Side-chain substitutions in a minibinder for MPN domain-containing protein

The target was MPN domain-containing protein, represented by this sequence: MPRSLTVIDAHSRLASSDEHDNRIIQQAISLLEHRLFAQGPLLQSPQDAQDYLRLTLMPEPNEVFVACFLSSRHQVIACETLFRGTIDSATIHPRVVIQRGLERNCSALIIAHNHPSGDTEPSSADKVLTQRLKSALEYVDIRLLDHFIIGRGRPFSFAEAGLL

The starting binder had 64 residues: MYEEFLREFPGSDSDDPAELARELLELLDTIEEAEAAGEGPVSPEFLARMRSDVRRYRAALAAQ

Computed backbone of the complex, before any changes:
């Protein structure tokens, strides 16, 4: 079984480097999923949830909005992609978030979205959306714990910035 | 609009979580409609109804 090694090897090295990096990222994601979603006694870590969101959202070429639904003990029940595309109050409707939260029987919520530009500063639209979601979630006794904006470097945290 | 909703829809006495969730979503839709119409803040009576329905919903889930 002969094959052309010269051209394939050059392309394979480029693809292998990208493929190797992707495997490391997927392994890290799988480890964090195990820590976050394991049943029985859960090790709950805000950093693990943030790391999971960072790893899953950083490679996205478009804006993606994710909600992590938490139990009353802040165990992660599920993380769901709710929307792909331009993120604002017209595309993220509180009814959808609340319906999923009620179906999951969640008591708390962490949301995140990415900025493909790499900039982690919240826009005016991000701030308006966040306040609108927080107010709506409070009506049904679901606490919005944080909103992360994922880009290059350290994510922006609405809670840490005092914007919640 | 809140008072009219409460009068017309006094709520169910159901213990079915799916029905209670639908009721909660209708209350949220009413808030959204009222906000779009330029109404003031959610009335205290409407909020009390929502809190009661949330408690009933949570109790129904715990009983499963």
């Amino acid at each position: 079984m002969p094959r052309s090694l010269t051209v394939i090897d050059a392309h394979s090295r480029l693809a292998s480097s990208d493929e190797h990096d992707n495997r490391i990222i997927q392994q890290a994601i799988s480890l964090l999923e195990h820590r976050l979603f394991a049943q029985g006694p859960l090790l709950q870590s805000p950093q693990d949830a943030q790391d999971y969101l960072r790893l899953t959202l950083m490679p996205e070429p478009n804006e993606v909005f994710v909600a992590c639904f938490l139990s009353s003990r802040h165990q992660v029940i599920a993380c769901e992609t709710l929307f792909r595309g331009t993120i604002d109050s017209a595309t993220i409707h509180p009814r959808v978030v609340i319906q999923r939260g009620l179906e999951r029987n969640c008591s708390a919520l962490i949301i995140a979205h990415n900025h493909p530009s790499g900039d982690t500063e919240p826009s005016s639209a991000d701030k308006v959306l966040t306040q609108r979601l927080k107010s709506a979630l409070e009506y049904v006794d679901i606490r919005l714990l944080d909103h992360f904006i994922i880009g290059r470097g350290r994510p922006f945290s609405f809670a840490e910035a005092g914007l919640l | 609009m809140y008072e009219e909703f409460l009068r017309e829809f006094p709520g169910s006495d159901s213990d079915d979580p799916a029905e209670l969730a639908r009721e909660l979503l209708e209350l949220l839709d009413t808030i959204e409609e009222a906000e779009a119409a330029g109404e003031g803040p959610v009335s205290p009576e409407f909020l009390a109804r929502m809190r009661s329905d949330v408690r009933r919903y949570r109790a129904a889930l715990a009983a499963q």

The site comprised two helical stretches of the target, around Arg95 to Leu102 and Arg132 to Val140, and the loops that followed them. The binder faced it with its second and third helices and the loop between them. All mutations were in the binder, and residues numbered above 64 belong to the target. Every structure and outcome described here was computed, and none was measured in an assay.

Trial 1. Valine in place of both Asp29 and Ile31, in the second helix, probably impaired binding, according to the prediction. Asp29 had formed a salt bridge with target Arg95, and Ile31 had rested against Tyr139. The variant could not be placed reliably on the target, and the effects of losing a charge and shortening a side chain could not be separated. The starting design was retained.

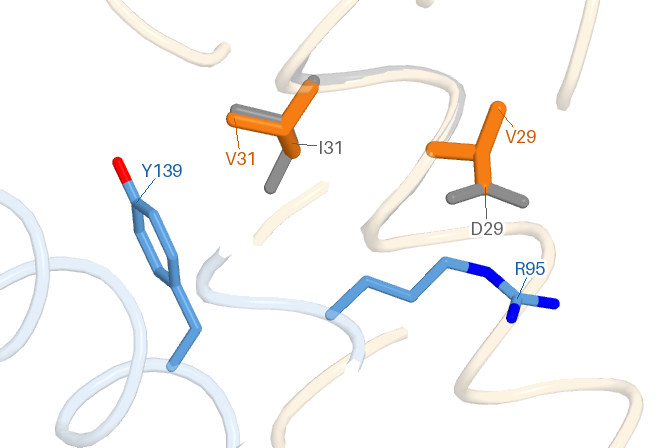
Valine in place of Asp29 and Ile31, overlaid on the earlier pose near Arg95 and Tyr139, with old side chains gray, new ones orange and target residues blue. Throughout, dashed lines are the polar contacts of just the one model drawn; a bond that most other predictions lack is treated as absent in the text.

Trial 2. In the computation, arginine in place of Ala21 appeared to boost binding greatly. From the second helix, alanine had only grazed target Leu102, whereas arginine lay against Leu102 and Glu103 and formed a salt bridge with the latter. Its length and positive tip presumably suited a nonpolar patch beside an acid. Elsewhere, binder Asp29 settled against Arg95, and Arg58 lost a hydrogen bond to the Asp141 backbone. This became the best design so far.

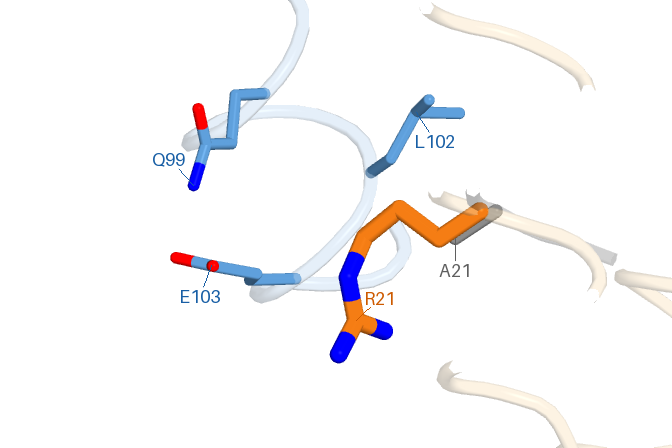
Arginine in place of Ala21, with target Gln99, Leu102 and Glu103.

Trial 3. Consider valine in place of Asp29 alone, which tended to leave predicted binding unchanged. Packing and a salt bridge with target Arg95 gave way to a glancing contact. The ion pair evidently contributed little, perhaps because water competed for both charges. Asp29 was kept.

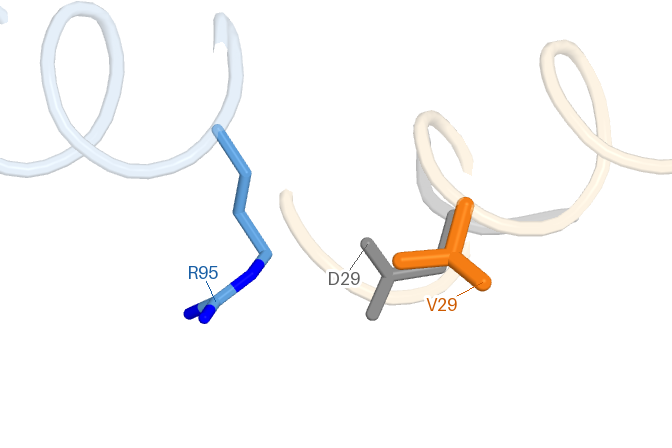
Valine in place of Asp29, with target Arg95.

Trial 4. The variant with tyrosine in place of Glu32, in the second helix, roughly kept its predicted affinity. It exchanged a salt bridge with target Arg132 for packing against Pro94, while binder Leu28 lost contact with Tyr139. These changes may have balanced, or each may have mattered little. The mutation was not adopted.

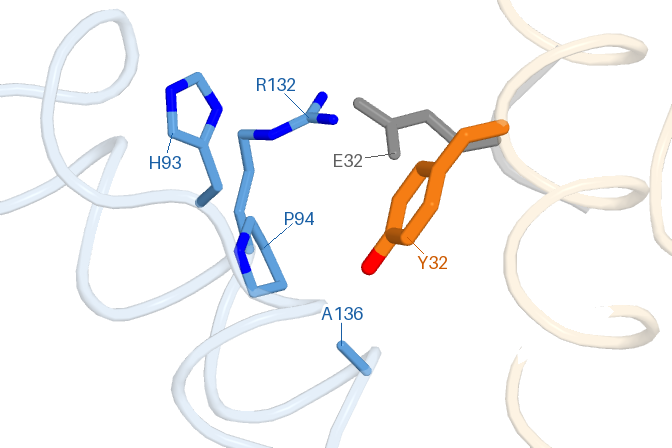
Tyrosine in place of Glu32, with target His93, Pro94, Arg132 and Ala136.

Trial 5. Within the third helix, isoleucine in place of Arg58 sharply decreased predicted affinity. Arginine had hydrogen-bonded to target Asn105 and the backbone of Cys106. A short hydrocarbon side chain cannot make such bonds, which may explain why no dependable complex emerged. Arg58 stayed.

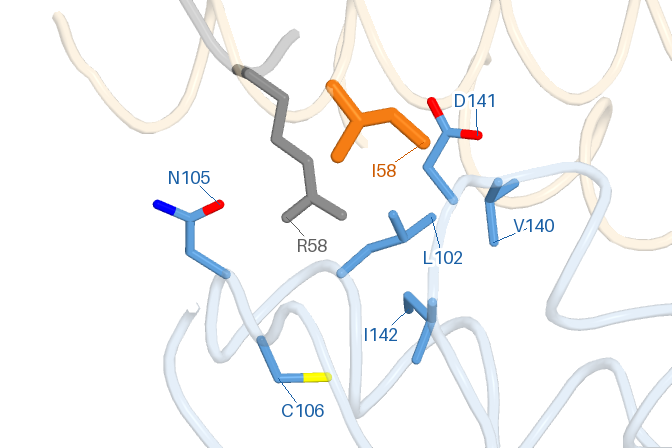
Isoleucine in place of Arg58, overlaid on the earlier pose, with target Leu102, Asn105, Cys106 and Asp141.

Trial 6. Glutamine in place of Leu25, in the second helix, probably impaired binding severely, as modelled. Leucine had nestled against target Arg95 and Gln99, whose side chains have nonpolar stems. The variant's position on the target was uncertain, but burying a polar amide against those stems would plausibly be costly. Leu25 was retained.

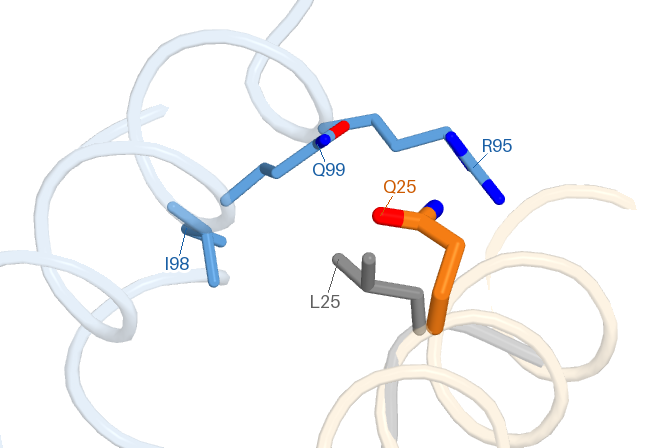
Glutamine in place of Leu25, overlaid on the earlier pose, with target Arg95, Ile98 and Gln99.

Trial 7. By the prediction, tryptophan in place of Val54 appeared to compromise binding badly. This third-helix valine had fitted against target Val140 and Asp141. The variant found no convincing placement, suggesting that there was too little room for an indole ring, and it was set aside.

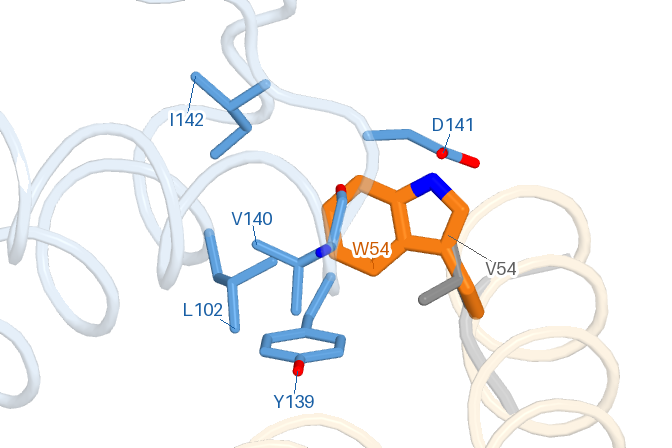
Tryptophan in place of Val54, overlaid on the earlier pose, with target Leu102 and Tyr139 through Ile142.

Trial 8. Consider proline in place of Val42, which tended to improve computed binding. Both residues leaned on target Tyr139 from the loop between the binder's helices, so the contacts did not explain the gain. Proline restricts the backbone and may have steadied the loop. Pro42 joined Arg21 in the best design so far.

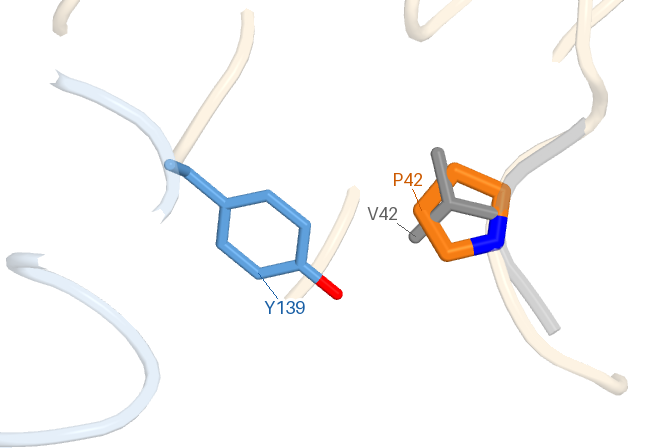
Proline in place of Val42, with target Tyr139.

Trial 9. The variant with methionine in place of Leu27 and isoleucine in place of Leu28, both in the second helix, gained predicted affinity. Position 27 made no lasting contact before or after, and Ile28 met target Ile98, Tyr139 and Val140 as leucine had. Nearby, binder Leu25 gained packing against Ile98, and Glu32 against Pro94. The helix may have seated more snugly, although neither mutation could be credited alone. Both were carried forward.

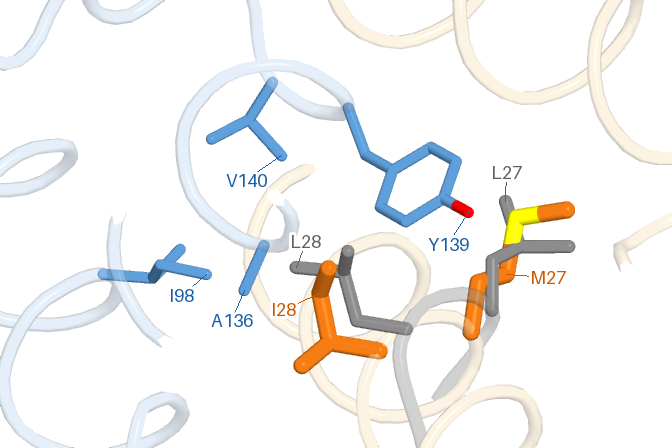
Isoleucine in place of Leu28 and methionine in place of Leu27, with target Ile98, Ala136, Tyr139 and Val140.

Trial 10. Valine in place of Ile31 probably made no difference to modelled binding. The shorter side chain still reached target Tyr139. Each mutation of the first trial had now appeared neutral alone, so their joint penalty may have depended on combining them or on the earlier background. Ile31 remained.

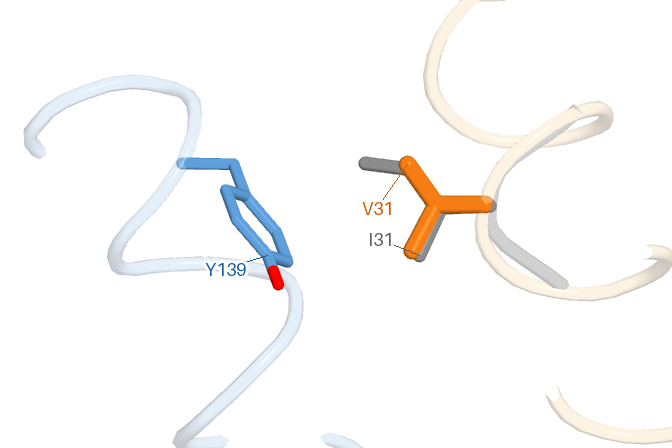
Valine in place of Ile31, with target Tyr139.

Trial 11. In the model, threonine in place of Leu25 with isoleucine in place of Met50 appeared to compromise binding heavily. Leu25 had lain against target Arg95, Ile98 and Gln99, with a backbone hydrogen bond to Arg95, but threonine kept only the Gln99 contact. In the third helix, Ile50 scarcely reached Tyr139, against which methionine had packed. Either loss could have been responsible, and both mutations were dropped.

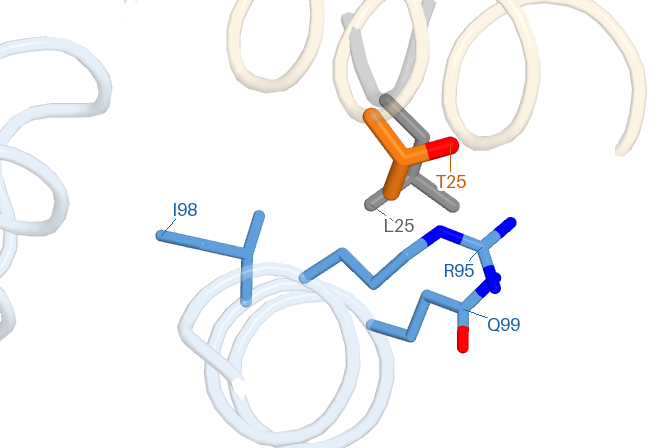
Threonine in place of Leu25, with target Arg95, Ile98 and Gln99.

Trial 12. Consider valine in place of Arg58, which tended to worsen predicted binding greatly. Like isoleucine, valine could not supply the hydrogen bonds to target Asn105 and Cys106, and it yielded no reliable complex. The target loop seemed to need a long polar partner, though both replacements were also beta-branched and may have weakened the helix. Arg58 was kept.

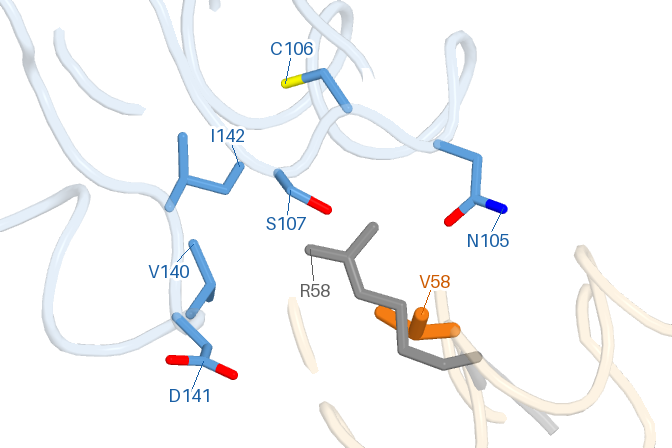
Valine in place of Arg58, overlaid on the earlier pose, with target Asn105, Cys106, Ser107 and Asp141.

Trial 13. The variant with asparagine in place of Arg21 and alanine in place of Leu47 lost predicted affinity. Arg21, by now packing against target Leu102 and Glu103 without the salt bridge, gave way to a residue that merely brushed them. Ala47, in the third helix, lost leucine's contact with Tyr139, and binder Ile28 also parted from that ring. Reduced packing was the likely cause, but it could not be assigned to either mutation. Neither was retained.

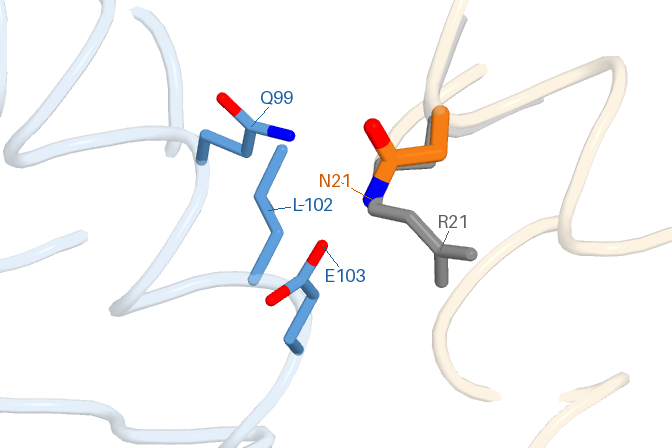
Asparagine in place of Arg21, with target Gln99, Leu102 and Glu103.

Trial 14. Within the binder, alanine in place of Glu32 did not appreciably alter expected affinity. Both the packing against target Pro94 and the salt bridge with Arg132 disappeared without replacement, implying that they were dispensable. The best design so far stood.

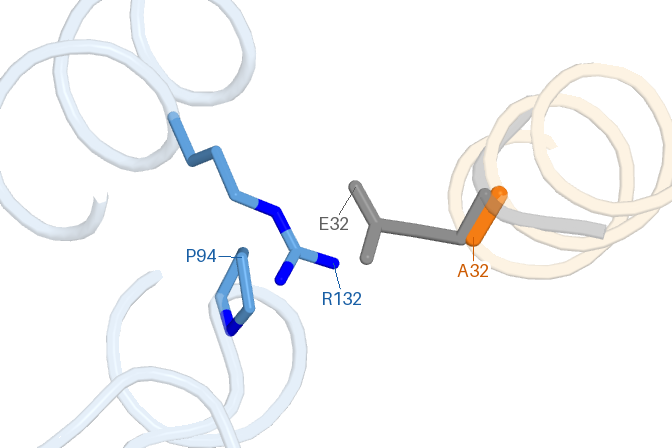
Alanine in place of Glu32, with target Pro94 and Arg132.

Trial 15. Serine in place of Ala37, in the second helix, with glutamate in place of Arg55, in the third, was predicted to impair binding severely. Neither position held a steady target contact before or after, so direct contacts offered no explanation, yet the binder shifted on the target. The charge reversal might have altered the electrostatics, or either mutation might have disturbed the fold. Both were discarded.

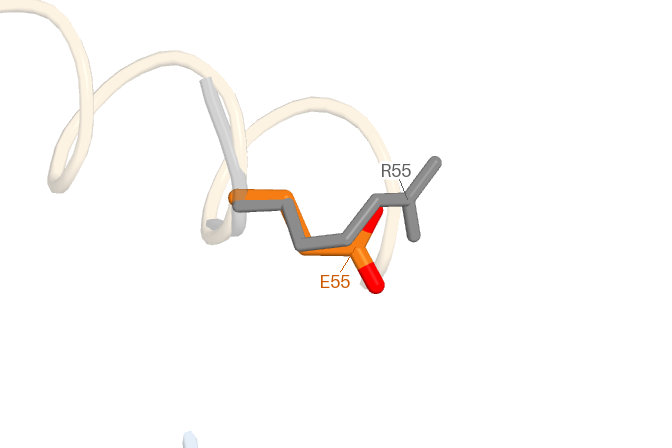
Glutamate in place of Arg55, with no target residue near enough to be drawn.

Trial 16. As computed, phenylalanine in place of Leu25 appeared to compromise binding greatly. The ring still met target Arg95, Ile98 and Gln99, but the backbone hydrogen bond to Arg95 was gone. Binder Arg21, Leu24 and Ile28 also lost their packing against Glu103, Leu102 and Tyr139, respectively. The bulkier residue may have propped the helix away from the target. Leu25 stayed.

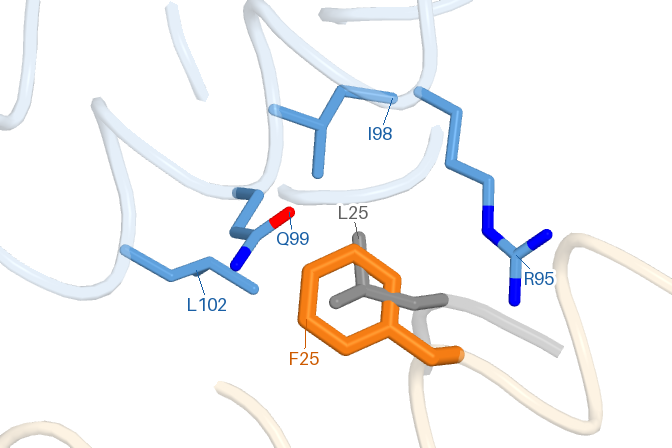
Phenylalanine in place of Leu25, with target Arg95, Ile98, Gln99 and Leu102.

Trial 17. Consider leucine in place of Glu32, which tended to leave modelled binding alone. It kept the contact with target Pro94 and gave up the salt bridge with Arg132. Binder Leu25 gained contact with Leu102, and Arg58 a hydrogen bond to the Val140 backbone, without net benefit. Position 32 again seemed tolerant, and glutamate was kept.

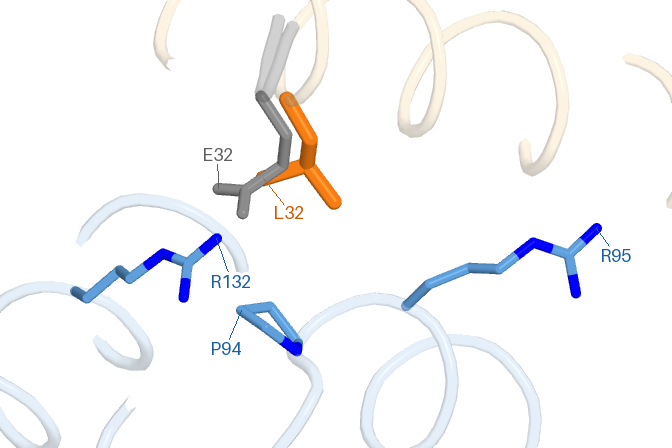
Leucine in place of Glu32, with target Pro94, Arg95 and Arg132.

The best design overall came from trial 9, carried Arg21, Met27, Ile28 and Pro42, and was predicted to bind far better than the start, with a confidently modelled interface. Its sequence was: MYEEFLREFPGSDSDDPAELRRELLEMIDTIEEAEAAGEGPPSPEFLARMRSDVRRYRAALAAQ

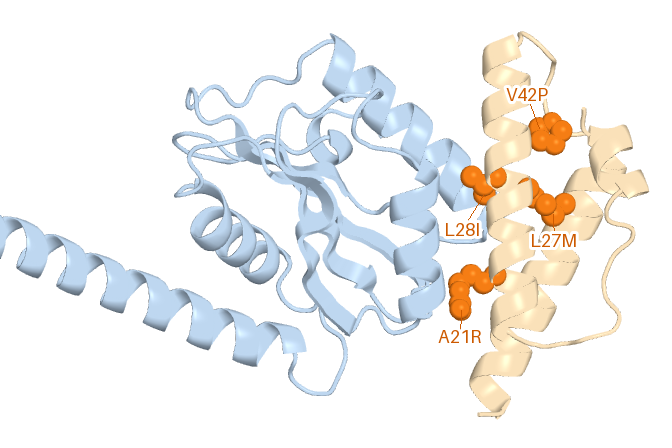
The final complex, with the target pale blue, the binder pale orange and side chains that differ from the start as orange spheres.

The predictions favored a closely fitted nonpolar face with long polar residues at its edges. Leucine suited binder position 25, against target Arg95, Ile98 and Gln99, and a compact valine suited position 54, beside Val140. Ile28, Ile31, Pro42, Leu47 and Met50 gathered around target Tyr139, while Leu24 and Tyr57 covered Leu102. Arginine was preferred at position 21, where it reached Leu102 and Glu103, and at position 58, where it hydrogen-bonded to Asn105 and Cys106. The salt bridges from positions 29 and 32 each appeared optional. The predictions argued against glutamine or phenylalanine at 25, tryptophan at 54 and short hydrophobic residues at 58. They also disfavored three pairs whose members were never tested apart: Thr25 with Ile50, Asn21 with Ala47, and Ser37 with Glu55.